Q: A leucine lies among charged side chains on one helix of the target, an HTH gntR-type domain-containing protein from Thermotogae. The binder is an 85-residue minibinder.

The target sequence is MFTKIDKHSGIPAYIQIMNQIKKEIYLGYLKTNEKLPTIREMQKIFSVNINTVSRALEKLSLEGLIESQHGVGYFVRNNAPIDENFITLIKTLVKKLKNNKMSLDTAILIFEEVWKNEQHDQ

The starting design is DPSESEPLRIYREYYEKYGGRFSAESYNELVEALYRAGAIDDRVRAAIRRLLERGDLRGAEYIIDAVAFGDDPEEIERLVARANR

Predicted starting complex, target first:
């Protein structure tokens, strides 16, 4: 489910829109070949100008997650580069953290710290 | 695509050249290409290069994206102003 833009986050609105669309695709709420909401519908959902939505969609298309069909709109690509294994790993981790009664706020802080310190170079 | 703007065409060329992974060095190459094409002026070029010199790749990306994927001069000016702080 899409949420409102956080105007105080310091993250540009088009990036936030891209991240929300990526989330819906990675979690399977937007399926392969599924049509995205229209640019006008997204403008209403996110309360941003139309150019902001267009910018987000064009960059997602460049990244290979979605594609345009002239006169119809944007669709999730059938060959989008999605690794379902990492979603499974995240779900397993969340289950373990909740079983240990860890708060979401604490989990987010830990995740951010580990993210900053981990290297993926080997 | 003949409807694609020249700044976006240049961005796509460099995005493909570097496999979607920009560094400060490859962003500098893209910035110079955008400057040669007239997509950015001296002031915007200097702001992006200043961000890259101090390691702020994300700040540089935001300006470059605004140039390549949009044509809202007010947004570019806001981003440039933040770079100068």

How do the two meet?

A: Every structure and binding effect described here is computed, and nothing is measured. That leucine is the target's Leu62, and the binder's first helix sets Tyr11, Arg12 and Tyr15 against it. From the binder's fourth helix, Glu61 and Asp65 form salt bridges with target Lys59, Asp65 also hydrogen-bonds to target Tyr14, and Tyr62 rests on target Pro12 and Ile15. In the following loop, binder Phe69 lies across target Arg55, Glu58 and Lys59.

Q: Each trial alters the current lead, which to begin with is the starting design. What does p.Tyr15Val/p.Phe69His do?

A: Computed binding goes down sharply, and the variant has no reliable placement on the target. Binder Tyr15 covered target Leu62 and Glu63, while Phe69 lay along the side chains of Arg55, Glu58 and Lys59. Valine is much shorter than tyrosine, and histidine is smaller and more polar than phenylalanine. Both probably give up buried surface, but their effects cannot be separated.

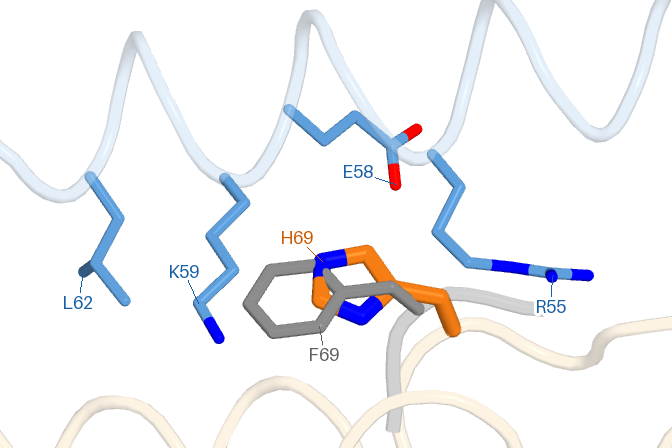
Binder p.Phe69His overlaid on the earlier pose near target Arg55, Glu58, Lys59 and Leu62, with the old side chain gray, the new one orange and target residues blue. Here and below, any dashes link polar atoms that lie close in one sampled model; the text follows the consensus of the predictions, so the two can differ.

Q: What about p.Ala66Met, in the fourth helix?

A: Predicted binding is essentially unchanged. The binder's alanine only grazes target Arg55, whereas the longer methionine settles against it. That added contact brings no clear benefit here, so the starting design remains the current lead.

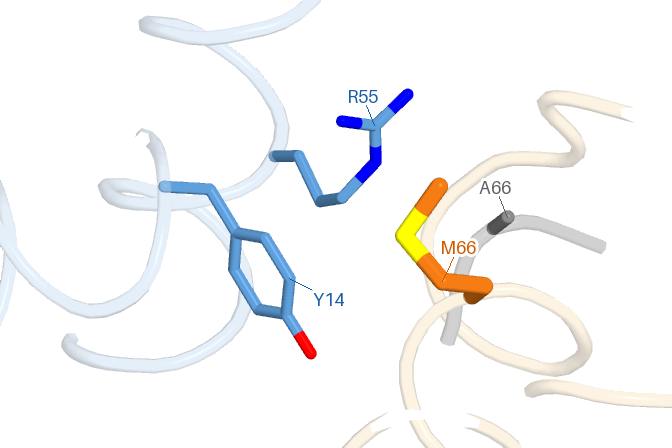
Binder p.Ala66Met with target Tyr14 and Arg55.

Q: How does p.Tyr15Leu/p.Glu61Arg fare?

A: It underperforms badly in silico, with no trustworthy bound arrangement. Leucine removes the ring that lay on target Leu62 and Glu63, and arginine puts a positive charge where binder Glu61 paired with target Lys59. Repulsion from the lysine is plausible, though either substitution could be responsible.

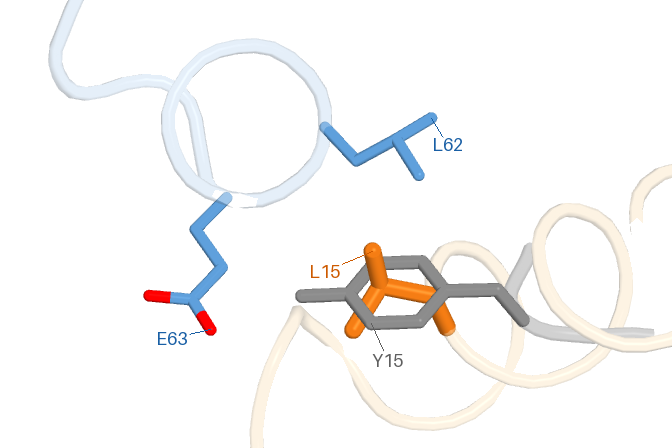
Binder p.Tyr15Leu with target Leu62 and Glu63.

Q: What follows from p.Arg12Phe, in the first helix?

A: Predicted binding is greatly reduced. Binder Arg12 leans on target Leu62, and a phenyl ring might seem a natural partner for leucine, yet the complex no longer takes a dependable shape. Arginine offers a flexible hydrocarbon stem with a charged tip that can stay in water, a combination a rigid ring may be unable to mimic.

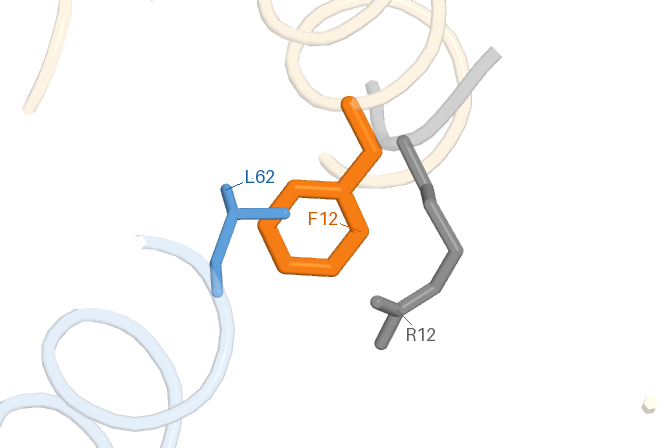
Binder p.Arg12Phe beside target Leu62.

Q: And p.Arg12Glu at the same position?

A: Computed binding again falls steeply, and the binder's placement is uncertain. Glutamate has a shorter stem to lay on target Leu62, and it brings a negative charge toward a helix bearing Glu58 and Glu63. Together with the phenylalanine result, this suggests that arginine's reach, its charge or both matter.

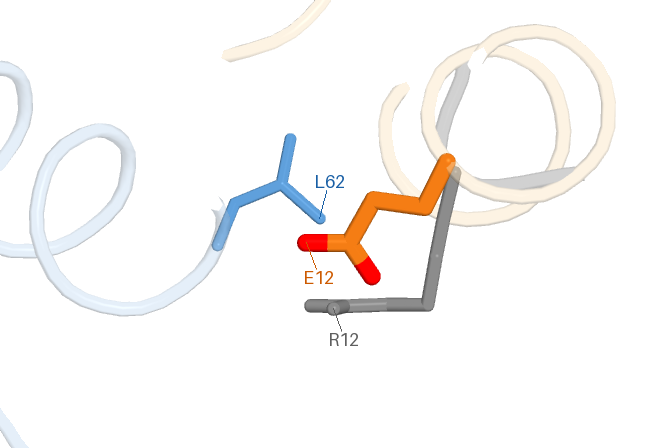
Binder p.Arg12Glu overlaid on the earlier pose beside target Leu62.

Q: What happens with p.Arg12Trp/p.Tyr62Ile?

A: This pair plainly underperforms in silico, and no convincing complex emerges. Tryptophan replaces the arginine on target Leu62 with a bulky ring, while isoleucine removes the broad face that binder Tyr62 presented to target Pro12 and Ile15. Aromatic rings often stack well on proline, so both changes could contribute.

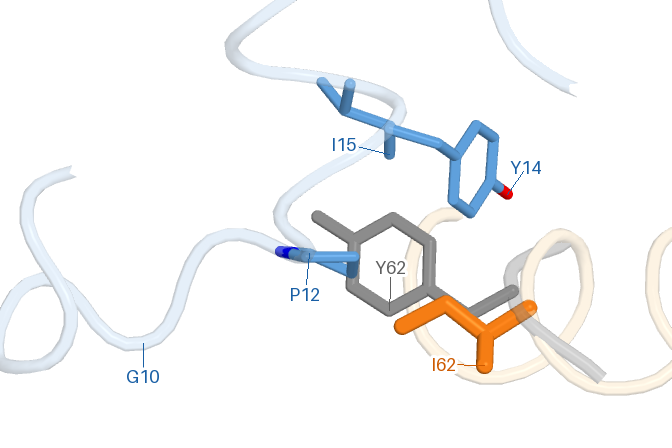
Binder p.Tyr62Ile with target Gly10, Pro12, Tyr14 and Ile15.

Q: What is the effect of p.Gly70Phe, in the loop after the fourth helix?

A: Computed binding stays about level. The glycine has no lasting contact with the target, and the new ring reaches target Tyr14 and Arg55. Meanwhile, binder Phe69 loses its packing against Arg55, so one contact may simply be traded for another. The substitution is not kept.

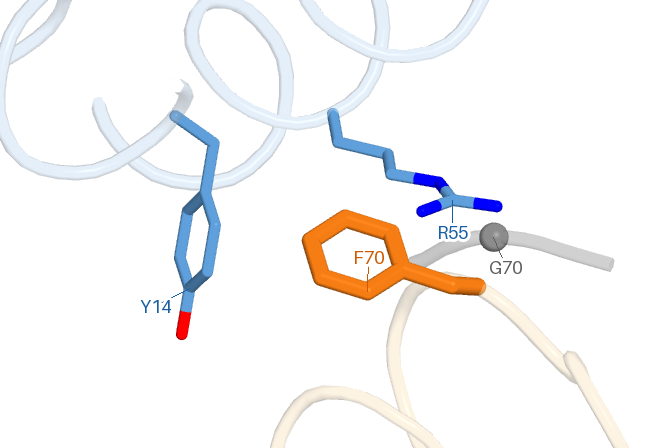
Binder p.Gly70Phe with target Tyr14 and Arg55.

Q: How does p.Ile63Leu/p.Asp71Met compare?

A: It outperforms the starting design in silico and becomes the current lead. Binder position 63, in the fourth helix, makes no steady contact as either isoleucine or leucine. In the loop, Asp71 also had none, but methionine lies against target Tyr14 and Arg55, where a flexible nonpolar chain can suit both the ring and the arginine's stem. That may explain the gain, although an indirect effect of Leu63 cannot be excluded.

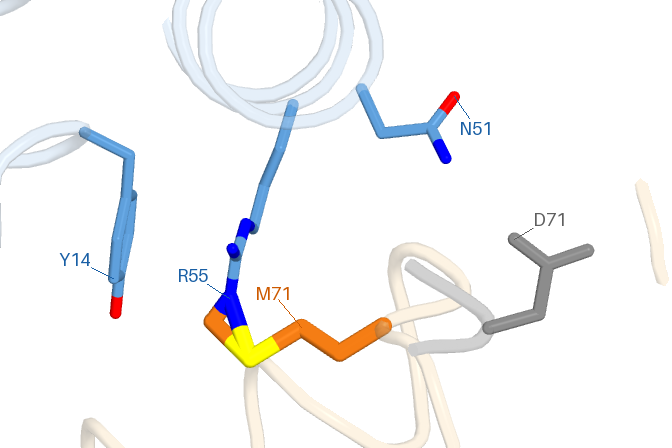
Binder p.Asp71Met with target Tyr14, Asn51 and Arg55.

Q: With those two in place, what does p.Glu61Tyr do?

A: Predicted binding is reduced by a wide margin, and the partners find no reliable fit. Binder Glu61 formed a salt bridge with target Lys59, which a neutral tyrosine cannot supply. Since this is the only substitution, it suggests that the charge pair helps hold the fourth helix in position, though the ring's bulk may also interfere.

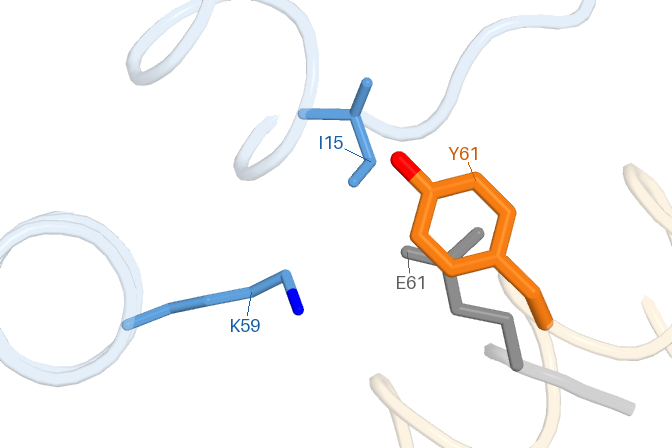
Binder p.Glu61Tyr with target Ile15 and Lys59.

Q: What comes of p.Met71Tyr, back in the loop?

A: Computed binding goes up, and this variant takes over as the current lead. The contacts do not explain why: methionine touched target Tyr14 and Arg55, whereas tyrosine has no persistent target contact. An influence on the loop's shape is possible. Evidently, direct packing from this position is not needed for a predicted gain.

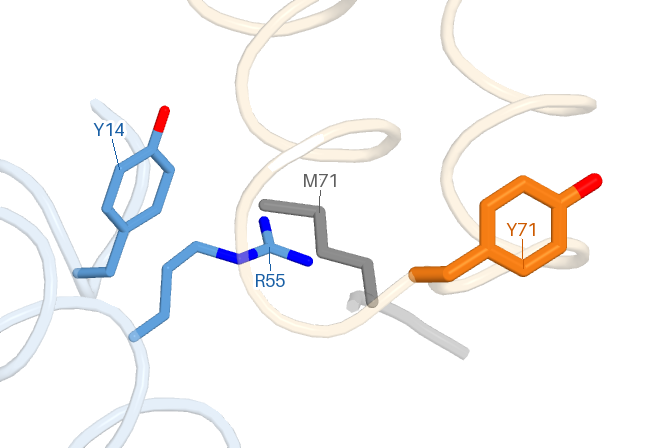
Binder p.Met71Tyr with target Tyr14 and Arg55.

Q: How about p.Arg12Trp/p.Tyr62Leu?

A: The variant underperforms heavily in silico and lacks a credible docked position. The binder gives up both the arginine on target Leu62 and the aromatic ring on target Pro12 and Ile15. Leucine keeps position 62 nonpolar, but because replacing Arg12 alone can be so costly, this trial says little about leucine itself.

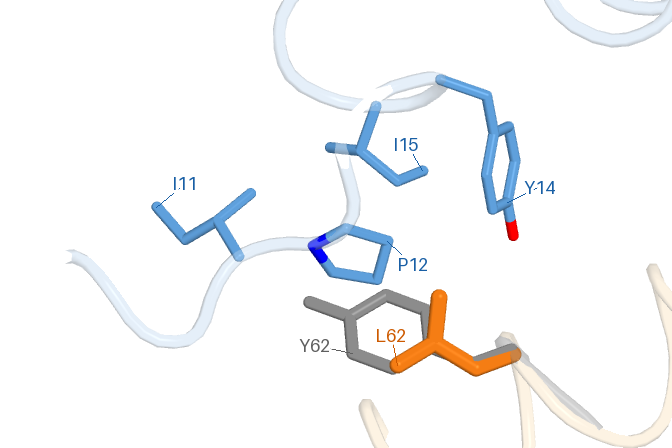
Binder p.Tyr62Leu overlaid on the earlier pose near target Ile11, Pro12, Tyr14 and Ile15.

Q: What does p.Asn28Arg, in the second helix, change?

A: Predicted binding hardly moves. Neither asparagine nor arginine makes steady contact with the target from here, so the added charge apparently has no partner across the interface. The current lead keeps Asn28.

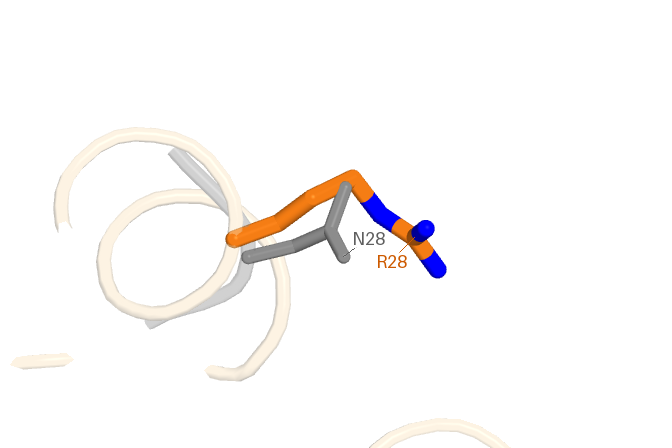
Binder p.Asn28Arg, with no target residue near enough to be drawn.

Q: What does p.Ala66Met do in a binder that now carries Leu63 and Tyr71?

A: This time predicted binding is improved, and the substitution joins the current lead. Where alanine only brushed target Arg55, methionine packs against both Arg55 and Tyr14. The contacts around that arginine also rearrange: it gains a hydrogen bond to the backbone of binder Gly70 and a salt bridge with Asp72, while losing one with Glu75. The same substitution was neutral in the starting design, so its value seems to depend on the surrounding residues.

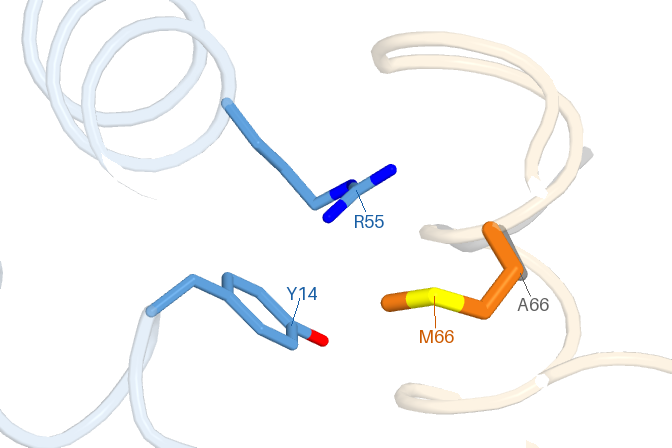
Binder p.Ala66Met in the Leu63 and Tyr71 background, with target Tyr14 and Arg55.

Q: What is the result of p.Asp72Glu, in the loop?

A: Computed binding drops a long way. Glutamate preserves the salt bridge to target Arg55, but the hydrogen bond between that arginine and the backbone of binder Phe69 disappears. The extra methylene may hold the arginine in a different position relative to the loop, so matching the charge appears insufficient without matching the length.

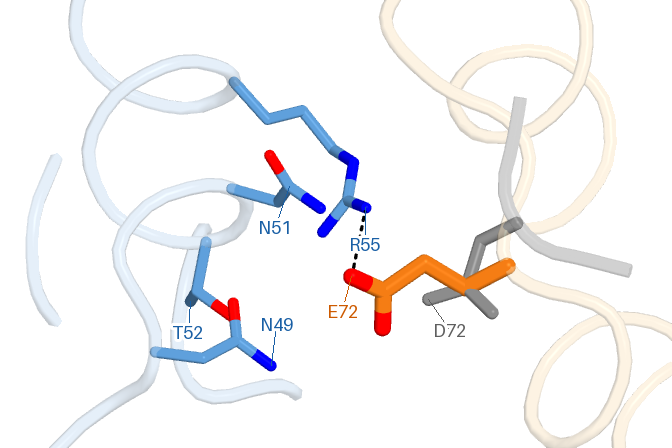
Binder p.Asp72Glu with target Asn49, Asn51, Thr52 and Arg55.

Q: And p.Phe69Trp?

A: It strongly underperforms the current lead in silico. In that lead, binder Phe69 packs against target Arg55, Glu58, Lys59 and Leu62. Tryptophan retains the backbone hydrogen bond to Arg55 but no longer packs on it. Elsewhere, binder Arg12 leaves Leu62, Glu61 loses its salt bridge with Lys59, and Met66 comes off Arg55. Such widespread losses suggest that the larger ring shifts the whole binder.

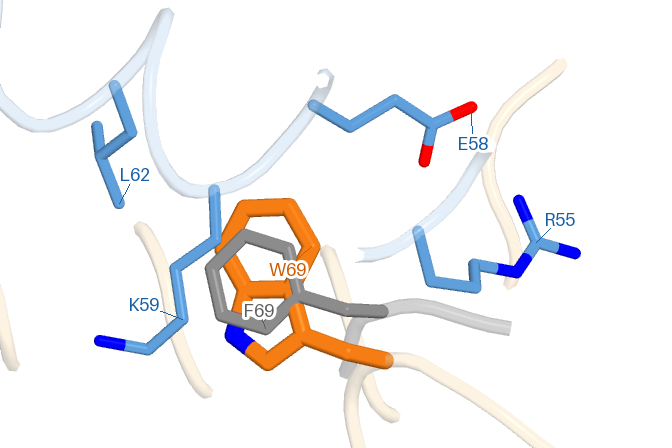
Binder p.Phe69Trp with target Arg55, Glu58, Lys59 and Leu62.

Q: Where does p.Arg12Gly/p.Asp72Glu leave the design?

A: Predicted binding is severely reduced, with no well-defined complex. Glycine strips away the side chain that touched target Leu62 and may loosen the first helix. Glutamate lengthens the partner of target Arg55, a change already costly alone, so the share due to glycine is unknown.

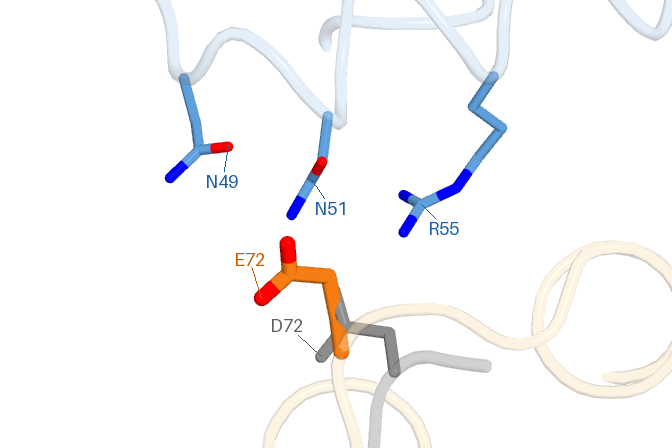
Binder p.Asp72Glu with target Asn49, Asn51 and Arg55.

Q: What about p.Arg21Tyr/p.Phe69Tyr?

A: Computed binding goes down markedly, and the bound position is again uncertain. Binder Arg21, in a loop, has no steady target contact. At position 69, tyrosine adds a hydroxyl to a ring nestled among target Arg55, Glu58, Lys59 and Leu62. A poor fit there would agree with the tryptophan result, but the change at position 21 could also affect the binder's fold.

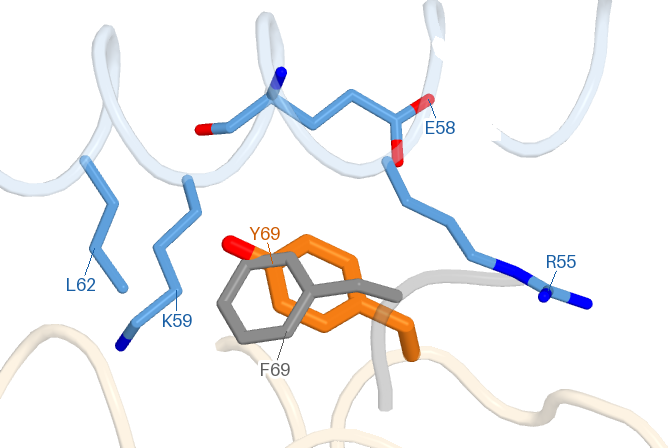
Binder p.Phe69Tyr with target Arg55, Glu58, Lys59 and Leu62.

Q: Which design comes out best overall?

A: The one carrying p.Ile63Leu/p.Ala66Met/p.Asp71Tyr. It far outperforms the starting design in silico, and its interface is predicted with confidence.

Its sequence is DPSESEPLRIYREYYEKYGGRFSAESYNELVEALYRAGAIDDRVRAAIRRLLERGDLRGAEYLIDMVAFGYDPEEIERLVARANR

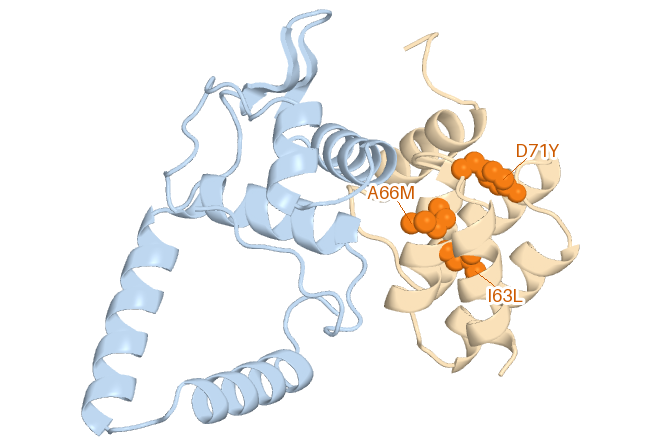
The whole final complex, with the target pale blue, the binder pale orange and side chains that differ from the start shown as orange spheres.

Q: What does this target want from a binder?

A: The predictions favor covering target Leu62 with binder Tyr11, Arg12, Tyr15 and Phe69, offering the acidic Glu61 and Asp65 to target Lys59, and laying the ring of binder Tyr62 on target Pro12 and Ile15. The evidence is firmest for Arg12, Glu61 and Phe69. Tyr15 and Tyr62 change only alongside other residues, and Tyr11 and Asp65 are never varied.

Around target Tyr14 and Arg55, they favor a flexible nonpolar methionine at 66, given Leu63 and Tyr71, with a short aspartate at 72 and the backbone of residues 69 and 70 available for hydrogen bonds to the arginine. They argue against a ring or an acid at 12, losing the negative charge at 61, enlarging the ring at 69 and lengthening the acid at 72.